Nanobody design against an Ignavibacteriota anti-sigma factor antagonist

The binder covers a mostly helical surface of an anti-sigma factor antagonist from Ignavibacteriota, where serines sit beside a run of leucines and other hydrophobic side chains, with charged residues and loops nearby. The binder is a 119-residue nanobody, numbered sequentially rather than by an antibody scheme. All structures and binding changes here are computed predictions, not observations.

Target sequence: MNFETKHLDDFTIFQLKEKKLDANISGLVKAEVTLLVKGEGDTNLIIDLNDVEACDSSGLSALLVANRLINAVGGKLAIITSSEKILSLIRITQLHRVLFICADVDAAIKEFNNP

Starting design: EVQLVESGGGLVQPGGSLTLSCAASGFSEDVDLMAWYRQAPGKKRELVAGIVDDDDMFYMDSVKGRFTISRDNAKNSVYLQMNSLRAEDTAVYYCATAVLRNGIIKIVWGQGTLVTVSS

Structure prediction before any mutation:
């Protein structure tokens, strides 16, 4: 699984460098987010999906697990994507009511700073 | 041919309880995410609750504390335990999942089961 992690003072960026977030890698994404939250104590997380073109139910599962892990430590998760396929999936499932989706890092930082 | 079949709907008084079941068949792989939606008369279908894997659950605020979602992978089934039912819970309840088919994400819906909460 190709990814980059950037640790900043108030949040971490996990950038997935795969074309698909699906069953082939969803377990690895869950494991990596678990390490960031439980092993390293991160409280605010950006999952950057801008390189990701498609997502299935296993991929959605990984995002929901990440959201729950971050919320459990009092943090916020932001998901960055401009993919119309991913945005359509989130809209039709209504998971935008559970997940915070935004266009860029600046929008994510605004959400993290919103009490 | 992926299929979801809901059951357990019926007529119940306010404050009562029902258990809905969703049986899944025709899946080639395990389904990681299952969710319940409902559609009240004249309203849009709305998300109610979901379960990820075996033990990661989420609930909309309107049902949190009253509804419990659970899963039995041996039976390929998901359940929605509905307690302290209110008139506003009256709806057709659907289970759903997303599947990847030929590179295209598709939402699979069941046929629905009617829950009526009335005195």
């Amino acid at each position: 699984m190709n990814f980059e992690t950037k640790h900043l003072d108030d949040f971490t960026i996990f950038q997935l460098k795969e074309k698909k977030l699906d069953a082939n890698i969803s377990g690895l994404v869950k494991a990596e987010v678990t390490l960031l939250v439980k092993g390293e104590g991160d409280t605010n997380l950006i999952i950057d999906l801008n390189d990701v073109e498609a997502c299935d139910s296993s991929g959605l599962s990984a995002l929901l697990v990440a959201n729950r892990l971050i919320n459990a430590v009092g943090g916020k998760l932001a998901i960055i994507t401009s993919s119309e396929k991913i945005l359509s999936l989130i809209r039709i499932t209504q998971l935008h009511r559970v997940l915070f989706i935004c266009a860029d890092v600046d929008a994510a930082i605004k959400e993290f700073n919103n009490p | 041919e992926v299929q979801l079949v809901e059951s357990g709907g019926g007529l119940v008084q306010p404050g009562g309880s029902l258990t809905l079941s969703c049986a899944a068949s025709g899946f080639s792989e395990d389904v990681d995410l299952m969710a319940w939606y409902r559609q009240a008369p004249g309203k849009k279908r709305e998300l109610v609750a979901g379960i990820v894997d075996d033990d990661d659950m989420f609930y909309m605020d309107s049902v949190k504390g009253r509804f419990t979602i659970s899963r039995d992978n041996a039976k390929n089934s998901v359940y929605l335990q509905m307690n302290s039912l209110r008139a506003e819970d009256t709806a057709v309840y659907y289970c759903a999942t997303a599947v990847l088919r030929n590179g295209i994400i598709k939402i699979v819906w069941g046929q629905g089961t009617l829950v009526t909460v009335s005195s």

At the start, binder D32 in CDR1 hydrogen-bonds to target S58, and binder L33, V52 and F58 gather around target L64. In CDR2, D53 and D56 form salt bridges with target K30 and R68. The framework meets target T93, Q94 and R97, while I105 in CDR3 rests on target D56 and L89.

Binding-wise, the L33Y+A98D mutant is predicted to be severely impaired. Binder L33 originally lies against target L64 and A98 grazes target S57, but the mutant has no reliable placement. A larger ring or a partly buried charge could be responsible.

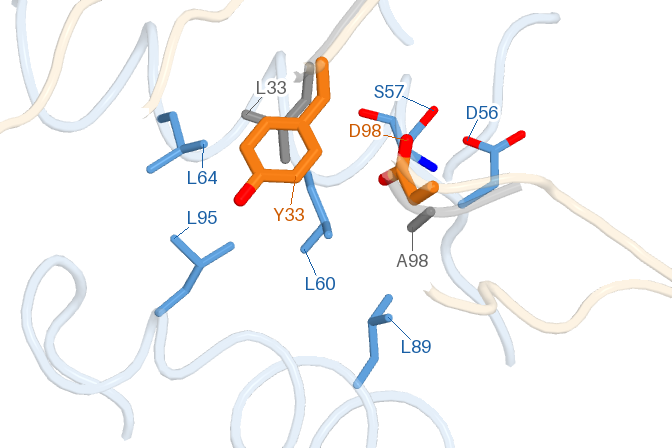
L33Y+A98D is laid onto the earlier pose, with old side chains gray, new ones orange and target D56, S57, L60, L64, L89 and L95 blue. Only one of the repeated predictions is pictured each time, with dashes for its possible hydrogen bonds; the text follows the consensus of the predictions, so the two can differ.

A98V, placed in the starting design, shifts predicted binding favorably. Valine at this CDR3 position packs against target S57, which alanine only brushes, so a little more hydrophobic bulk probably fills a gap. Binder D56 and I107 also reach target V65 and T93, though binder L33 leaves target L64. This becomes the running best.

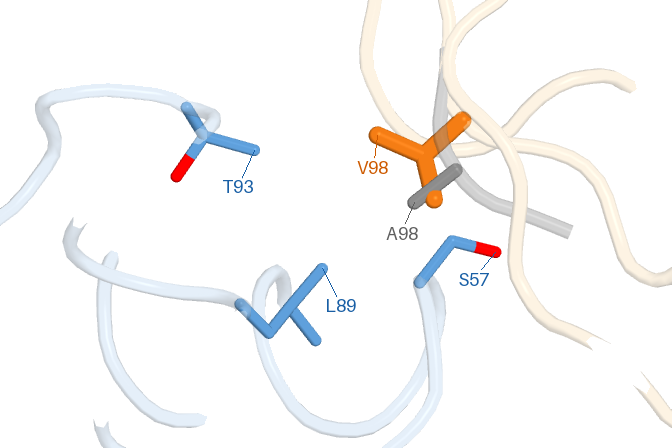
A98V is shown with target S57, L89 and T93.

The binding outlook for S28T+G103E is likely positive. Neither position, in CDR1 and CDR3 respectively, holds a steady contact with the target before or after, so contacts do not explain the gain. Both changes are carried forward.

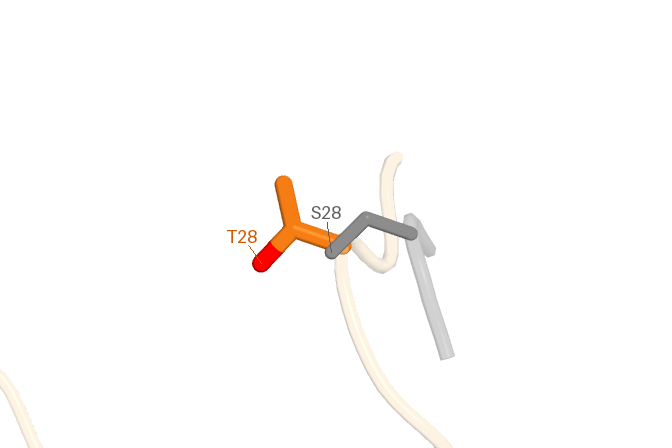
S28T is shown with no target residue close enough to draw.

Following D53G+F58Y, the binder is expected to bind far less tightly. Glycine gives up the salt bridge to target K30, while tyrosine keeps phenylalanine's contacts with target L64, L95 and V98. Binder D32 switches its hydrogen bond from target S58 to S61. A more flexible CDR2 or a hydroxyl in a hydrophobic patch may contribute.

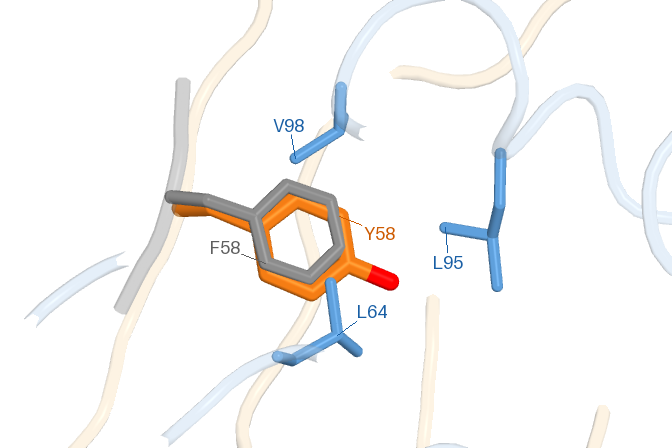
F58Y is shown with target L64, L95 and V98.

As for D32I+I107Q, modelled binding is much looser. Binder residue 32 trades its hydrogen bond to target S58 for packing on S57 and L89. In CDR3, Q107 stays against target I92 and bonds to its backbone, but loses T93. CDR2 also loses its bridge to target K30 and its packing on V65 and R68, suggesting a disturbance well beyond the changed sites.

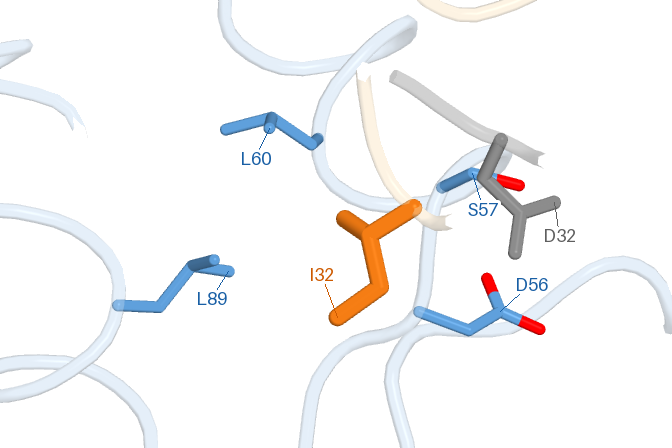
D32I is shown with target D56, S57, L60 and L89, the old binder laid onto the new pose.

In binding terms, F58Y+I107Q is predicted to be impaired. The ring at binder position 58 keeps its partners, and glutamine again exchanges target T93 for a bond to the I92 backbone. Packing on target S58 and R68 is lost elsewhere. Both changes add polarity at hydrophobic contacts, a cost the new hydrogen bond may not repay.

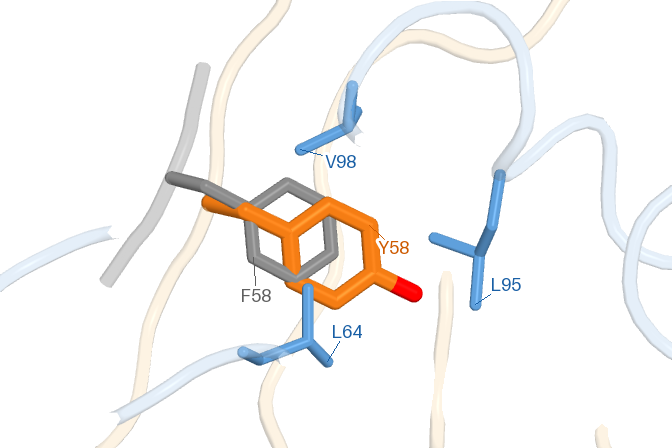
F58Y appears beside target L64, L95 and V98.

V52L+V98F, placed in the running best, shifts computed binding sharply for the worse. Binder V52 had fitted against target S61 and L64, and binder V98 against target S57 and L89. With both enlarged, no dependable pose emerges, plausibly because of crowding at one or both sites.

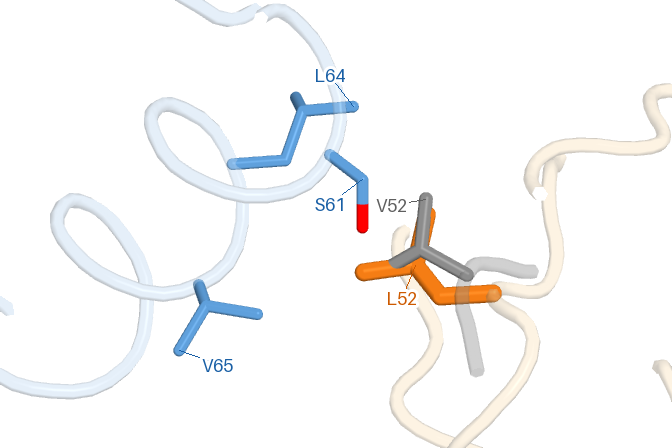
V52L is shown with target S61, L64 and V65.

For D32I alone, the predicted binding outlook is strongly negative. Isoleucine cannot hydrogen-bond through its side chain, and it leaves target S58 for L89. Despite new contacts elsewhere, CDR2 again loses the bridge to target K30 and the packing on V65 and R68. This change is enough for a large loss without I107Q.

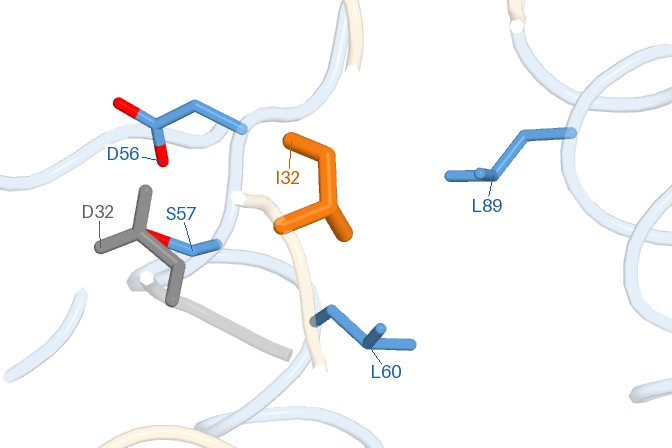
D32I appears beside target D56, S57, L60 and L89, the old binder laid onto the new pose.

Following V52T, the binder is expected to hold the target less tightly. Threonine is close to valine in size, but it replaces packing on target S61 and L64 with a hydrogen bond to S61. The pose shifts, binder D32 leaves target S58, and the bridge to target K30 passes from binder D53 to D54. A nonpolar side chain seems to seat CDR2 better.

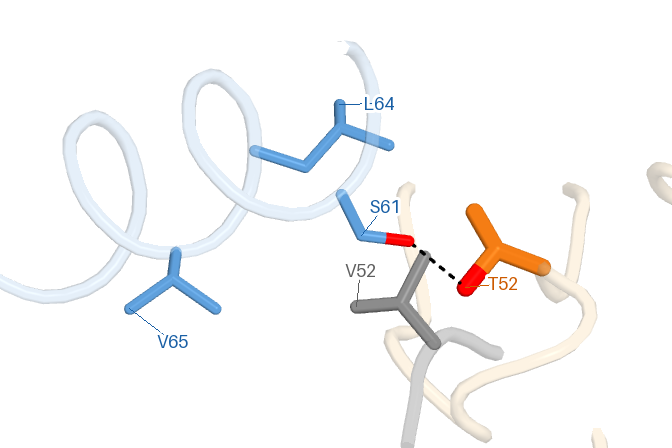
V52T is shown with target S61, L64 and V65.

With D32Q+F58W, predicted binding is far looser. Glutamine still touches target S58 but drops the hydrogen bond, while tryptophan meets the same target residues as phenylalanine. A salt bridge from binder E46 to target R97 also disappears. The lost bonds or the larger ring could account for the drop.

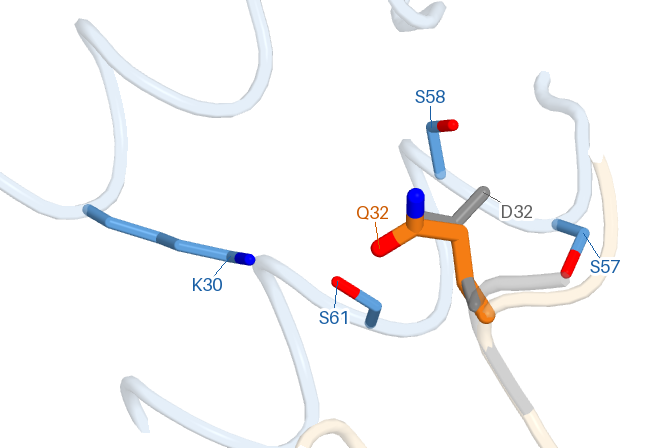
D32Q is shown with target K30, S57, S58 and S61.

Binding-wise, the D32N mutant is modelled as impaired. Asparagine keeps the hydrogen bond to target S58 but no longer packs against it. The loss is smaller than with isoleucine, which suggests that a short polar group helps and that aspartate's charge or exact fit adds something more.

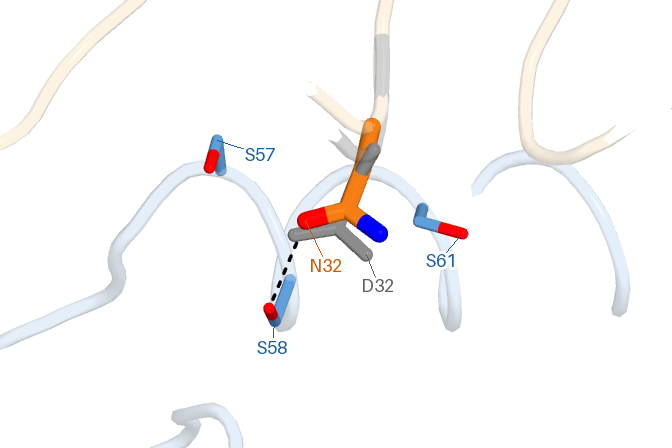
D32N is shown with target S57, S58 and S61.

Putting F58D into the running best shifts predicted binding very unfavorably. Phenylalanine had covered target L64, L95 and V98, and the mutant cannot be placed with confidence. Aspartate probably fails to cover this hydrophobic patch and pays heavily to shed water beside it.

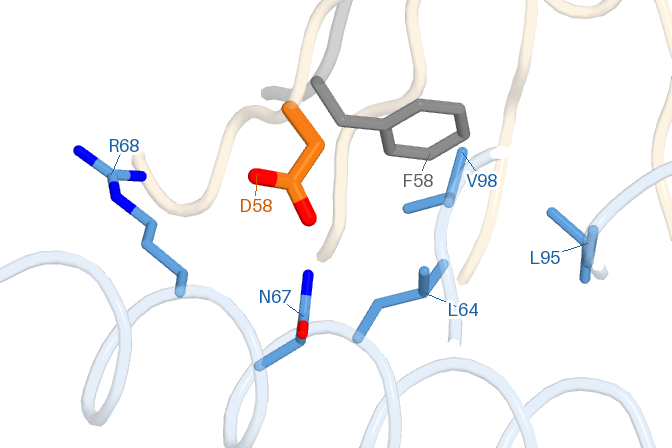
F58D is shown with target L64, N67, R68, L95 and V98.

The computed binding outlook for V52L alone is negative. Leucine keeps target S61 but loses L64, and the pose shifts, separating binder D32 from target S58 as it does with threonine. Hydrophobicity is apparently not enough here, and valine's compact shape matters too.

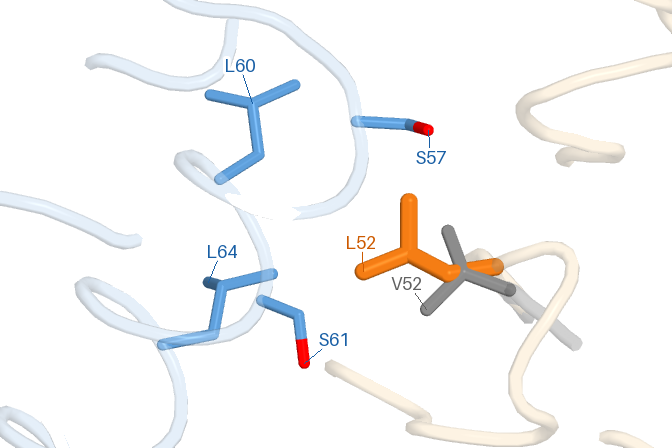
V52L is shown with target S57, L60, S61 and L64, the old binder laid onto the new pose.

After D53G+M57T, the binder is predicted to bind less tightly. The bridge to target K30 goes, and threonine only skims target R68, where methionine had no lasting contact. Binder D32 moves from target S58 to S61, as in the other glycine mutant, hinting that glycine at 53 alters how the neighboring loops sit.

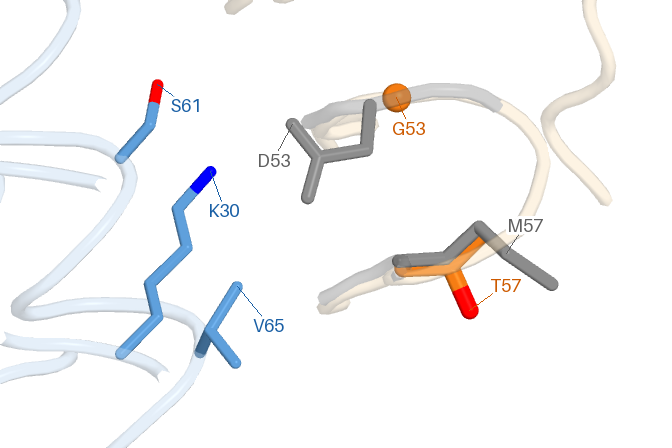
D53G+M57T is shown with target K30, S61 and V65.

As for D53S+N102G, modelled binding is tighter. Serine also gives up the bridge to target K30, so that bridge is dispensable here. In CDR3, G102 makes a backbone hydrogen bond to target K20 where asparagine had no steady contact, perhaps because glycine permits a different turn. Binder D32 adds a backbone bond to target S57, and binder L33 settles onto target S57, L60 and L64, while some contacts with target V65, T93 and R97 lapse. Neither change can be credited alone, and both enter the running best.

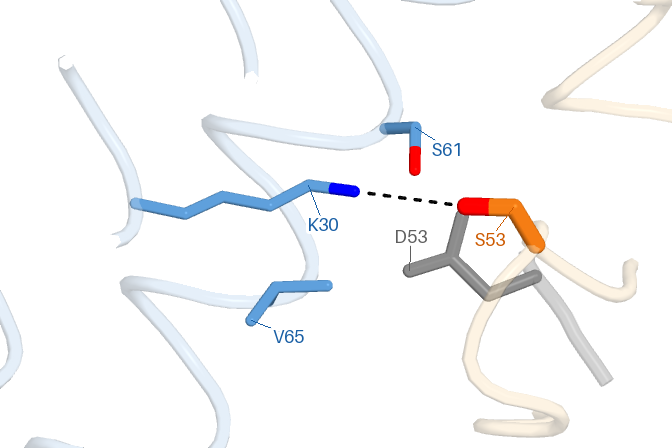
D53S is shown with target K30, S61 and V65.

In binding terms, D32Y+V52Q is predicted to be badly impaired. Binder D32 had bonded to target S57 and S58, with binder V52 against target S61 and L64, and the mutant finds no reliable pose. This fits the earlier losses from changing either position alone.

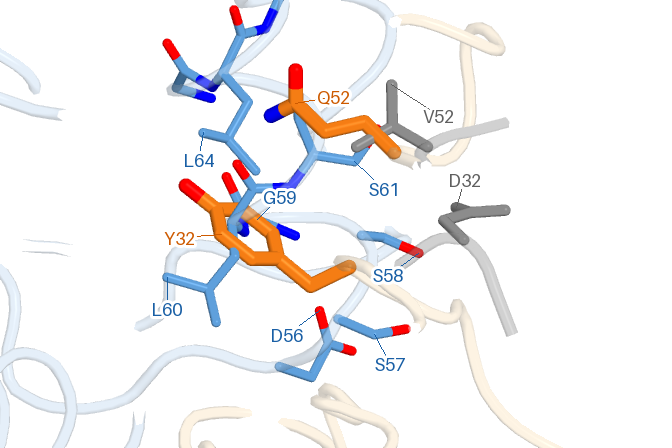
D32Y+V52Q is laid onto the earlier pose, near target residues including S57, S58, S61 and L64.

L33R+I105V, placed in the running best, shifts predicted binding strongly for the worse, and the binder adopts a different pose. Binder residue 33 leaves target S57, L60 and L64 for Q94. Binder residue 105 leaves target A54, K85 and L89 for S57, L60 and S61. A long, charged arginine probably suits the leucine patch poorly, though the shorter valine may also contribute.

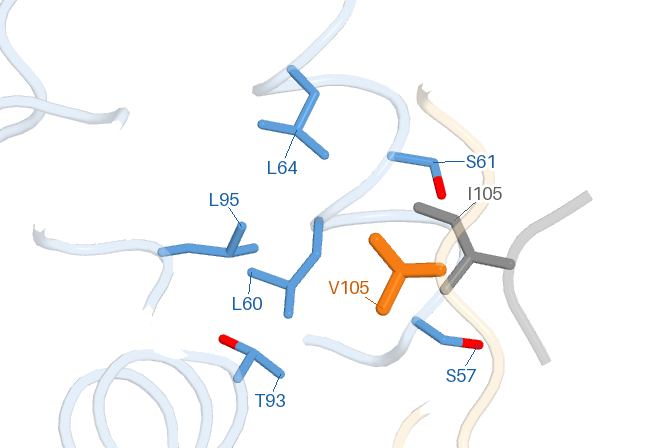
I105V is shown with target S57, L60, S61, L64, T93 and L95, the old binder laid onto the new pose.

The best design overall carries S28T+D53S+A98V+N102G+G103E. It is predicted to bind far better than the start, with a confidently modelled interface.

Final design: EVQLVESGGGLVQPGGSLTLSCAASGFTEDVDLMAWYRQAPGKKRELVAGIVSDDDMFYMDSVKGRFTISRDNAKNSVYLQMNSLRAEDTAVYYCATVVLRGEIIKIVWGQGTLVTVSS

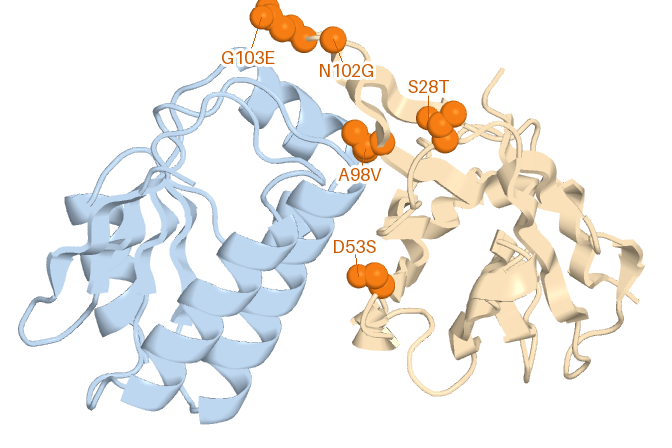
The whole final complex shows the target in pale blue and the binder in pale orange, with side chains that differ from the start as orange spheres.

The predictions favor a binder that pairs hydrogen bonds at target S57 and S58 with closely fitted hydrophobic cover of the nearby leucines. On the binder, that means aspartate at 32, compact nonpolar valines at 52 and 98, and phenylalanine at 58, each supported by a single-change comparison. Leucine at 33, isoleucines at 105 and 107, and the pairs S53 with G102 and T28 with E103 are favored only on the evidence of combined changes. The framework contacts with target T93, Q94 and R97, and the bridge from binder D56 to target R68, persist but are not tested directly.

The predictions argue against a charge at binder position 58, extra length or polarity at 52, and replacing D32, even with asparagine. They also caution against judging a change by one new hydrogen bond, especially when it costs hydrophobic packing or draws binder D32 away from target S58.